# Side chain by side chain: an antibody Fv against an AsnC family protein

The starting design is an antibody Fv modelled against an AsnC family protein from Pelagicoccus mobilis.

Target sequence: MAMKPQDIVVALKLLLVGEKGGSYAVLASELGMSASEVHAAVKRLREGRLVPAEGMRVARQPFRNFLVSGVAHVFPAKEGAPARGIATAWGAPVLKGQFGGNSQDVPVWPDGDGNSRGPSVEPLYRSVPVAARMDPELYDCLALVDTVRLGRARERKVAIEKLDERILSNG

Starting Fv: VH: EVQLVQSGAEVKKPGSSVKVSCKASGYSFTDSFFHWVRQAPGQSLEWIGYIDPSDGDTDYNQKFKNRATLTVDNPTNTAYMELSSLRSEDTAFYYCVNEEDINYYWGQGTLVTVSS VL: DIQLTQSPSTLSASVGDRVTITCRASESISVNGKNVITWFQQKPGKAPKLLMYALNILGSGVPSRFSGSGSGTEFTLTISSLQPDDFATYYCQQLVSLPFSFGQGTKVEVK

Co-folded model of the target and the binder:
Amino acid sequence: MAMKPQDIVVALKLLLVGEKGGSYAVLASELGMSASEVHAAVKRLREGRLVPAEGMRVARQPFRNFLVSGVAHVFPAKEGAPARGIATAWGAPVLKGQFGGNSQDVPVWPDGDGNSRGPSVEPLYRSVPVAARMDPELYDCLALVDTVRLGRARERKVAIEKLDERILSNG
Amino acid sequence: EVQLVQSGAEVKKPGSSVKVSCKASGYSFTDSFFHWVRQAPGQSLEWIGYIDPSDGDTDYNQKFKNRATLTVDNPTNTAYMELSSLRSEDTAFYYCVNEEDINYYWGQGTLVTVSS
Amino acid sequence: DIQLTQSPSTLSASVGDRVTITCRASESISVNGKNVITWFQQKPGKAPKLLMYALNILGSGVPSRFSGSGSGTEFTLTISSLQPDDFATYYCQQLVSLPFSFGQGTKVEVK
């Protein structure tokens, strides 16, 4: 079994909801995914040892190691034509102002209701724009992961520091 | 518009097997999960399992794990449920159910009658 | 396994009546303060149709006379003013854990 990109989205959400985890139905509603997709994602995460055999608690250090060292190689970011959408990576609020430049040309997840414009980036899953809109903390994490997937040394370093704050904290 | 059209009614003897088909149209076949649910006459709905057409991943209600087999044929946009070692209590309407995000679309049902 | 028990099993009502159907779970299906129950409507000879999900969110095309409420282990579906199209059997469903499970159903009949 091979991990899929949406499993990262599910794992990030599980981190944010904490030890109580969530039902497949609640996670699905909050992520814009089917309950079955969430269930299958958790099963893949268990097979990858990022979630224990029982429960839905993310193994924080292994997951951090995968995001920092693996995600850019296994699920590389793909850039496309300029589009309107929701800012990601260094264009997202979590990183705004960190690297200079202006906000007129930032990476975006394509979305007709978005307020930003720039190079399109394929999200980890089709529901990411919806999920990010519903959960600002998830949005921050997804944008940081995209920065690891797209960024150069400086952007990656800052993104990793902010991911560590979120993933390796007790709670 | 998502449409699910199931194969016709079947009469089977105990100990035999049945394979019910569910042909999908109106969306991308690999974008959603297929569930199978049955309903014995006058009884409640009972979940059999799901299949992800994108990679063939399945999960089953433990009650059916050793008798039910869920498969898909992506070129024909068709999901299948096979139930083996049939018993009289397997007489039921069998429904395929397409789960696309938070939406549910049901086939028309297939009556399987198991009698000696 | 989470078992869902509906009451009543059968309910006789007239057009215009307020109808309430109860679904009780064998264990709490509130998760992180959120109550998750799904309701289906089934007419004779037809497949079930999604009515309501996530406790109180209406399915596509479902009229506003349907509403849902509840928490923990007890949930209700209410039809504020029964219409001729509403005579059917109603099922609750949980997606908290496998196996996904349904209530036994509540048949709403013409009085």

Numbering runs sequentially along each chain and follows no antibody scheme. H: and L: mark the binder's heavy and light chains, and unprefixed residues belong to the target. All structures and binding effects here come from computation, and none is measured.

The heavy chain covers the target helix carrying S36, E37, H39, A40 and K43, while aspartates in CDR-H2 pair with K4 and K43. The light chain lies along the stretch from G21 to E30. Each step is compared with the reference, meaning the best design so far.

## Step 1: L:L95Y

In CDR-L3, L:L95 rests against A35 and makes a backbone-to-backbone hydrogen bond with A25. Our model suggests that L:L95Y has little effect on recognition of the target, so the reference stays.

The tyrosine packs against A25 but gives up the hydrogen bond and the A35 contact. The new packing may roughly offset those losses.

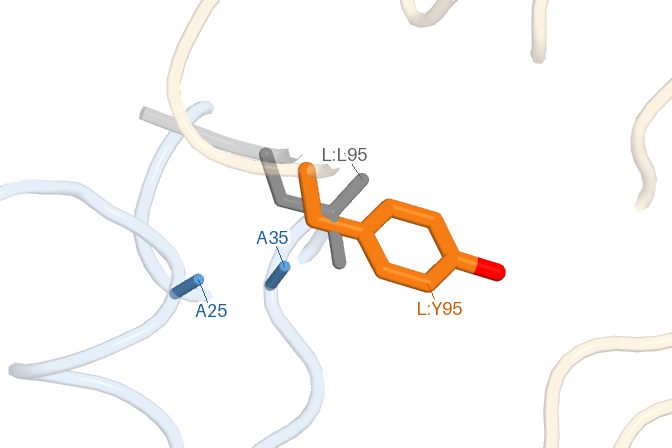
L:L95Y near A25 and A35, with the old side chain in gray, the new one in orange and target residues in blue. Dashes in these pictures mark polar contacts in a single prediction; a bond that most other predictions lack is treated as absent in the text.

## Step 2: H:F33H + L:L95I

H:F33, in CDR-H1, lies across S36, E37 and A40, and L:L95 again starts out touching A25 and A35. The thing to know about this pair is that it leaves the predicted interaction about where it was. Neither substitution is kept.

The histidine packs against S36 and E37 and hydrogen-bonds to both, but no longer reaches A40. The isoleucine touches A25 and A35 without the backbone bond. Both preserve the general shape of the old side chain, which may explain the tolerance, though opposing effects could also cancel.

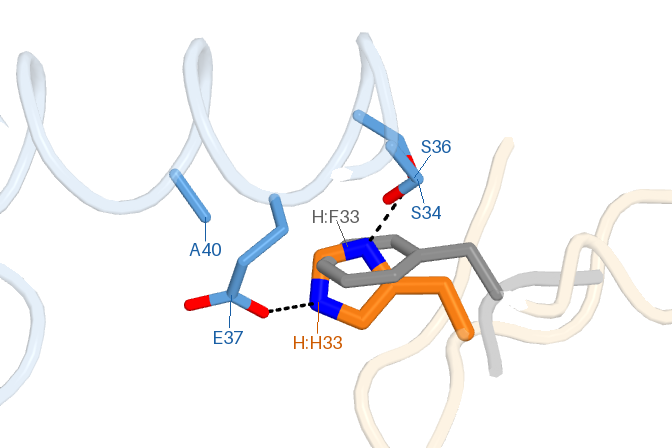
H:F33H with S34, S36, E37 and A40.

## Step 3: H:D31Q + L:F100N

H:D31, in CDR-H1, hydrogen-bonds to R126 through its backbone, while L:F100, in CDR-L3, only grazes S36. When these substitutions are applied, modelled contact with the target weakens, and both are dropped.

The glutamine merely brushes R126, and the asparagine finds no consistent partner. Removing a negative charge near an arginine could hurt, as could losing an aromatic ring that may support neighbouring loops. This step cannot separate the two.

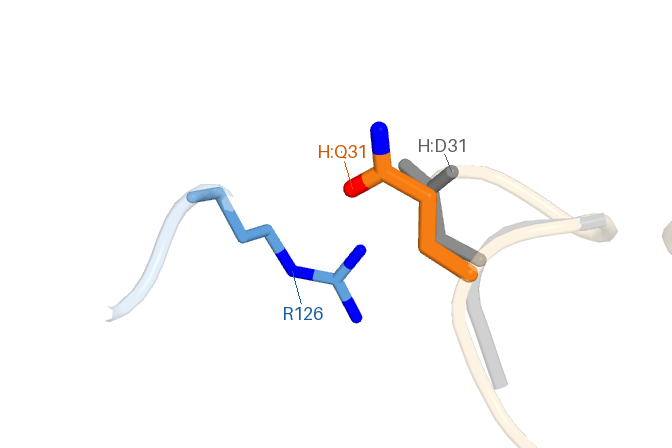
H:D31Q beside R126.

## Step 4: H:F33S

Here the ring that covers S36, E37 and A40 gives way to a small hydroxyl side chain. Should the binder carry H:F33S, its predicted affinity falls sharply, so the phenylalanine stays.

The model cannot place the complex reliably, leaving no new contacts to read. Serine probably leaves a gap against the helix that histidine is large enough to fill.

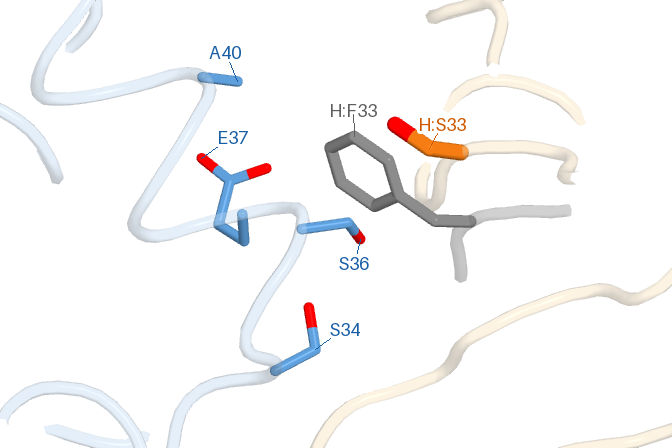
H:F33S with S34, S36, E37 and A40.

## Step 5: H:D52Y

H:D52, in CDR-H2, forms a salt bridge with K4 but also sits close to the like-charged E37. Our model suggests that H:D52Y severely hinders recognition, and it is discarded.

No dependable binding arrangement emerges. Tyrosine would relieve any repulsion from E37, but losing the salt bridge and adding bulk likely cost much more.

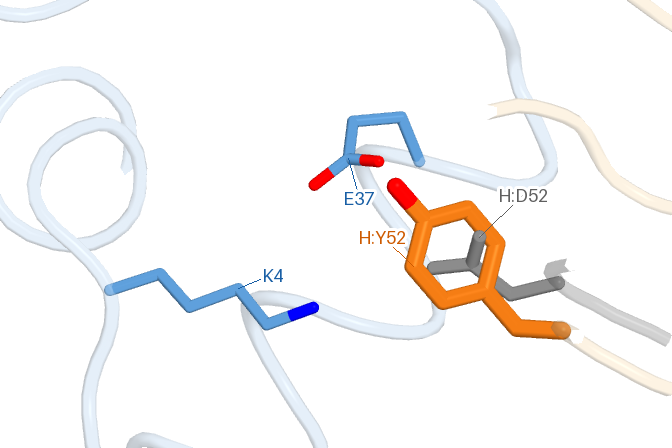
H:D52Y with K4 and E37.

## Step 6: H:D57N + L:L98K

H:D57, in CDR-H2, makes a salt bridge with K43, and L:L98, in CDR-L3, leans on H39. The thing to know about this combination is that it greatly weakens the computed interaction. The reference is unchanged.

The docking becomes uncertain. Both substitutions make the binder more positive near the helix bearing K43, which plausibly spoils the charge match, but neither can be blamed individually.

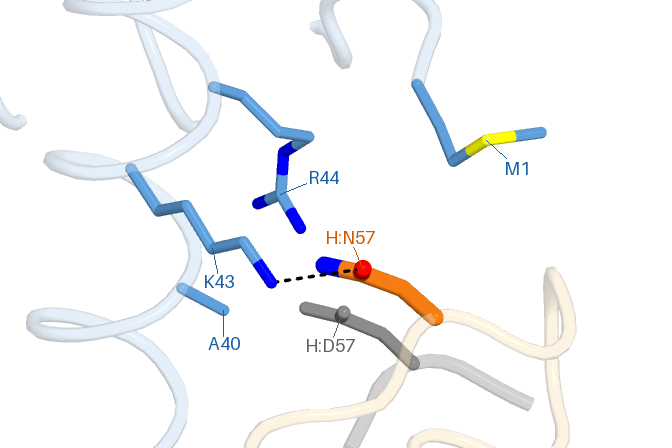
H:D57N with M1, A40, K43 and R44.

## Step 7: H:F33L + H:E99L

H:F33 covers S36, E37 and A40. Nearby, H:E99 of CDR-H3 touches S34 and hydrogen-bonds to S36 and the A35 backbone. When both become leucine, contact with the target is expected to weaken drastically, so neither is carried forward.

The prediction offers no trustworthy structure. A carboxylate suits the exposed backbone NH groups at the start of a helix, and leucine cannot accept their hydrogen bonds. Losing the flat ring at H:33 may contribute too.

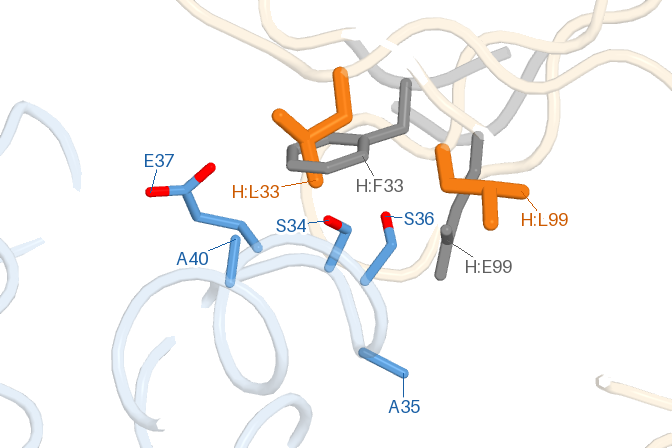
H:F33L + H:E99L with S34, A35, S36, E37 and A40.

## Step 8: L:K34M

L:K34, in CDR-L1, packs against V26 and E30 and forms a salt bridge with the latter. Should the binder carry L:K34M, its predicted affinity falls, and so the lysine is retained.

The binder's placement is too uncertain to interpret. Methionine has a similar length but no charge, which points to the lost pairing with E30 as a possible cause.

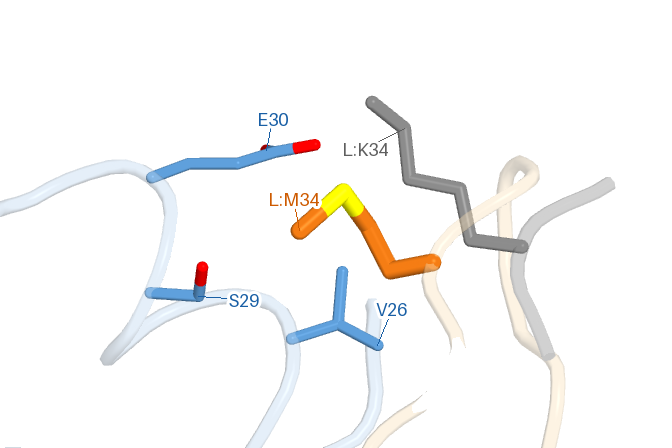
L:K34M with V26, S29 and E30.

## Step 9: H:F33T

This time a short, branched side chain replaces the ring over S36, E37 and A40. Our model suggests that H:F33T strongly impairs recognition, and the reference stands.

As with serine, the model settles on no convincing complex. Threonine's extra methyl group apparently cannot stand in for the broad face of a ring.

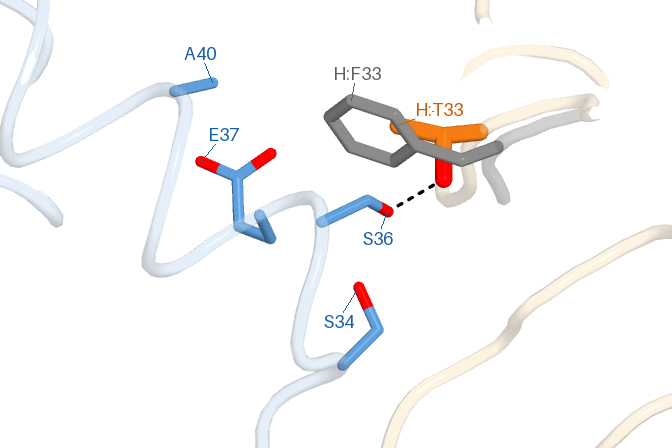
H:F33T with S34, S36, E37 and A40.

## Step 10: H:D101F

H:D101, in CDR-H3, forms a salt bridge with R126. The thing to know about H:D101F is that it strengthens the predicted interaction. This design becomes the reference.

The phenylalanine trades the salt bridge for packing against G32 and M33, and H:D57 picks up contact with M1. A likely explanation is that water competes with a surface ion pair, whereas a ring on this small loop buries useful nonpolar area.

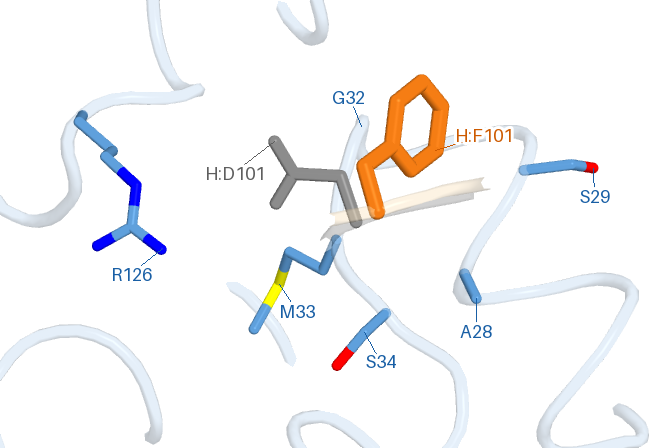
H:D101F with A28, S29, G32, M33, S34 and R126.

## Step 11: L:I37V + L:V96E

L:I37, in CDR-L1, has no persistent target contact, and L:V96, in CDR-L3, rests on S23. When these substitutions are added, modelled contact with the target strengthens greatly. Both join H:D101F in the new reference.

The glutamate packs against S23 and Y24 and hydrogen-bonds to S23 and the backbone of Y24 and A25. It appears to cap the start of this helix, which valine cannot do. Elsewhere, H:E99 gains a bond to the S36 backbone and L:L55 meets V26, while H:D59 leaves H39 and L:V36 leaves A25.

L:V37 still makes no lasting target contact. That makes the glutamate the more obvious explanation, but the two are not tested separately, and an indirect effect remains possible.

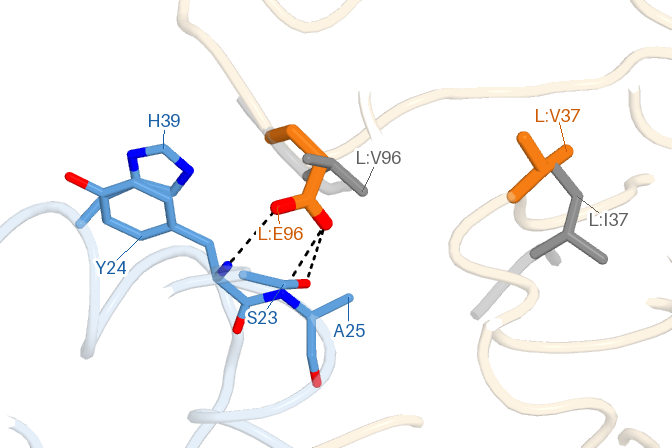
L:V96E + L:I37V with S23, Y24, A25 and H39.

## Step 12: L:E96H

L:E96 holds S23 and the backbone of Y24 and A25. Should the binder carry L:E96H, its predicted affinity holds roughly steady, so the glutamate remains.

Histidine still packs against and hydrogen-bonds to S23, and its own backbone bonds to that of Y24. The surroundings adjust, with L:N32 reaching K20 and L:L55 leaving V26. Hydrogen bonding may therefore matter more here than negative charge.

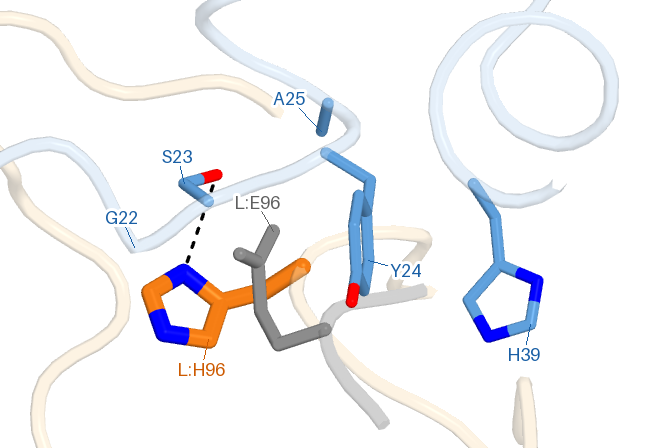
L:E96H with G22, S23, Y24, A25 and H39.

## Step 13: L:L98F

In the current reference, L:L98 makes only glancing contact with H39. Our model suggests that L:L98F hinders recognition, and it is left out.

The ring does pack against H39, and H:D59 and L:L95 regain earlier contacts. However, H:E99 loses its bond to the S36 backbone, H:F101 no longer touches S29, and H:D31 stops packing on R126. The extra bulk may shift the Fv, improving one spot at the heavy chain's expense.

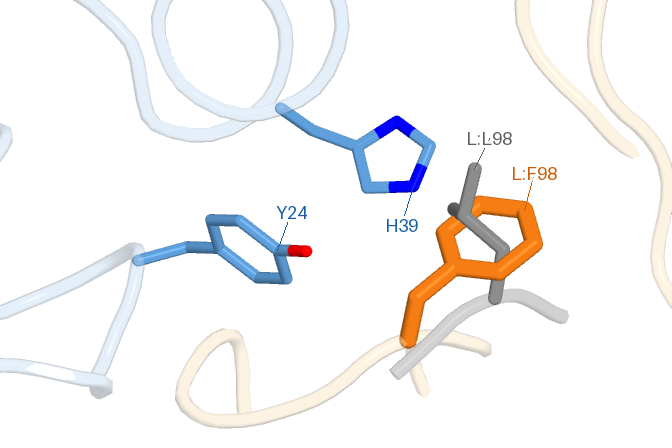
L:L98F with Y24 and H39.

## Step 14: L:L55V

L:L55, in CDR-L2, sits against V26. The thing to know about L:L55V is that the computed interaction hardly changes, so the leucine stays.

The shorter valine just skims V26 and S29, while L:Y53 now packs against A25 and hydrogen-bonds to its backbone. The neighbour may be making up the difference.

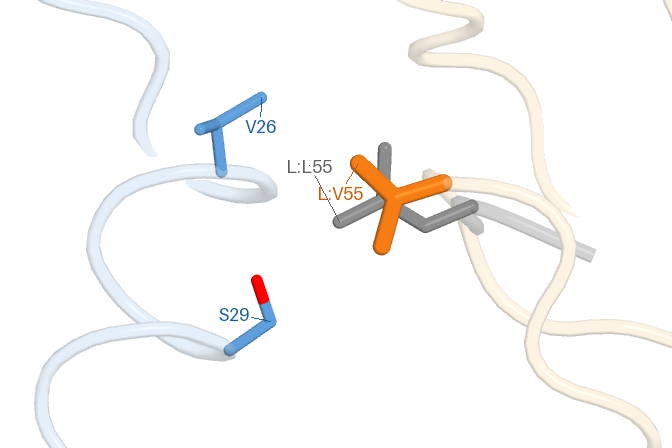
L:L55V with V26 and S29.

## What the target wants

The best design overall comes from step 11. It carries H:D101F + L:I37V + L:V96E, has a confidently modelled interface and is predicted to bind far better than the start.

Final Fv: VH: EVQLVQSGAEVKKPGSSVKVSCKASGYSFTDSFFHWVRQAPGQSLEWIGYIDPSDGDTDYNQKFKNRATLTVDNPTNTAYMELSSLRSEDTAFYYCVNEEFINYYWGQGTLVTVSS VL: DIQLTQSPSTLSASVGDRVTITCRASESISVNGKNVVTWFQQKPGKAPKLLMYALNILGSGVPSRFSGSGSGTEFTLTISSLQPDDFATYYCQQLESLPFSFGQGTKVEVK

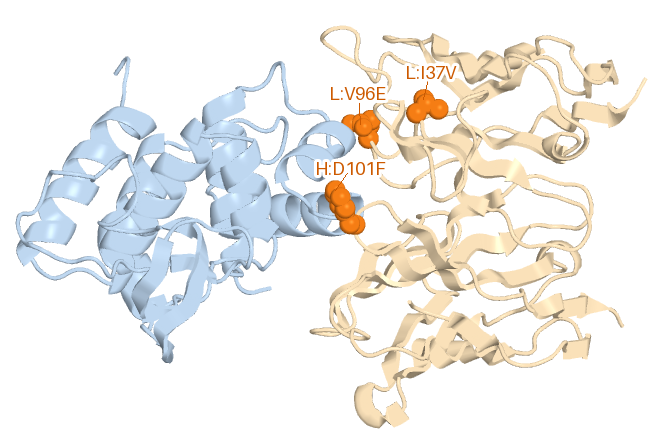
The whole final complex, with the target in pale blue, the binder in pale orange and side chains that differ from the start as orange spheres.

The predictions favor hydrogen-bonding side chains at the starts of both contacted helices: glutamate at H:99 for A35 and S36, and glutamate or histidine at L:96 for S23 and Y24. They also favor a ring at H:33 over S36 and E37, and phenylalanine at H:101 against S29, G32 and M33.

CDR-H2 looks best kept acidic, with H:D52 and H:D55 facing K4, and H:D57 and H:D59 facing K43. Lysine is preferred to methionine at L:34, although its E30 salt bridge is absent from the final model. L:95 and L:55 tolerate the hydrophobic replacements tried.

The predictions argue against small side chains at H:33, tyrosine at H:52 and phenylalanine at L:98. They also caution against removing the charge at H:31, H:57 or H:99, though each of those is tested only alongside another substitution.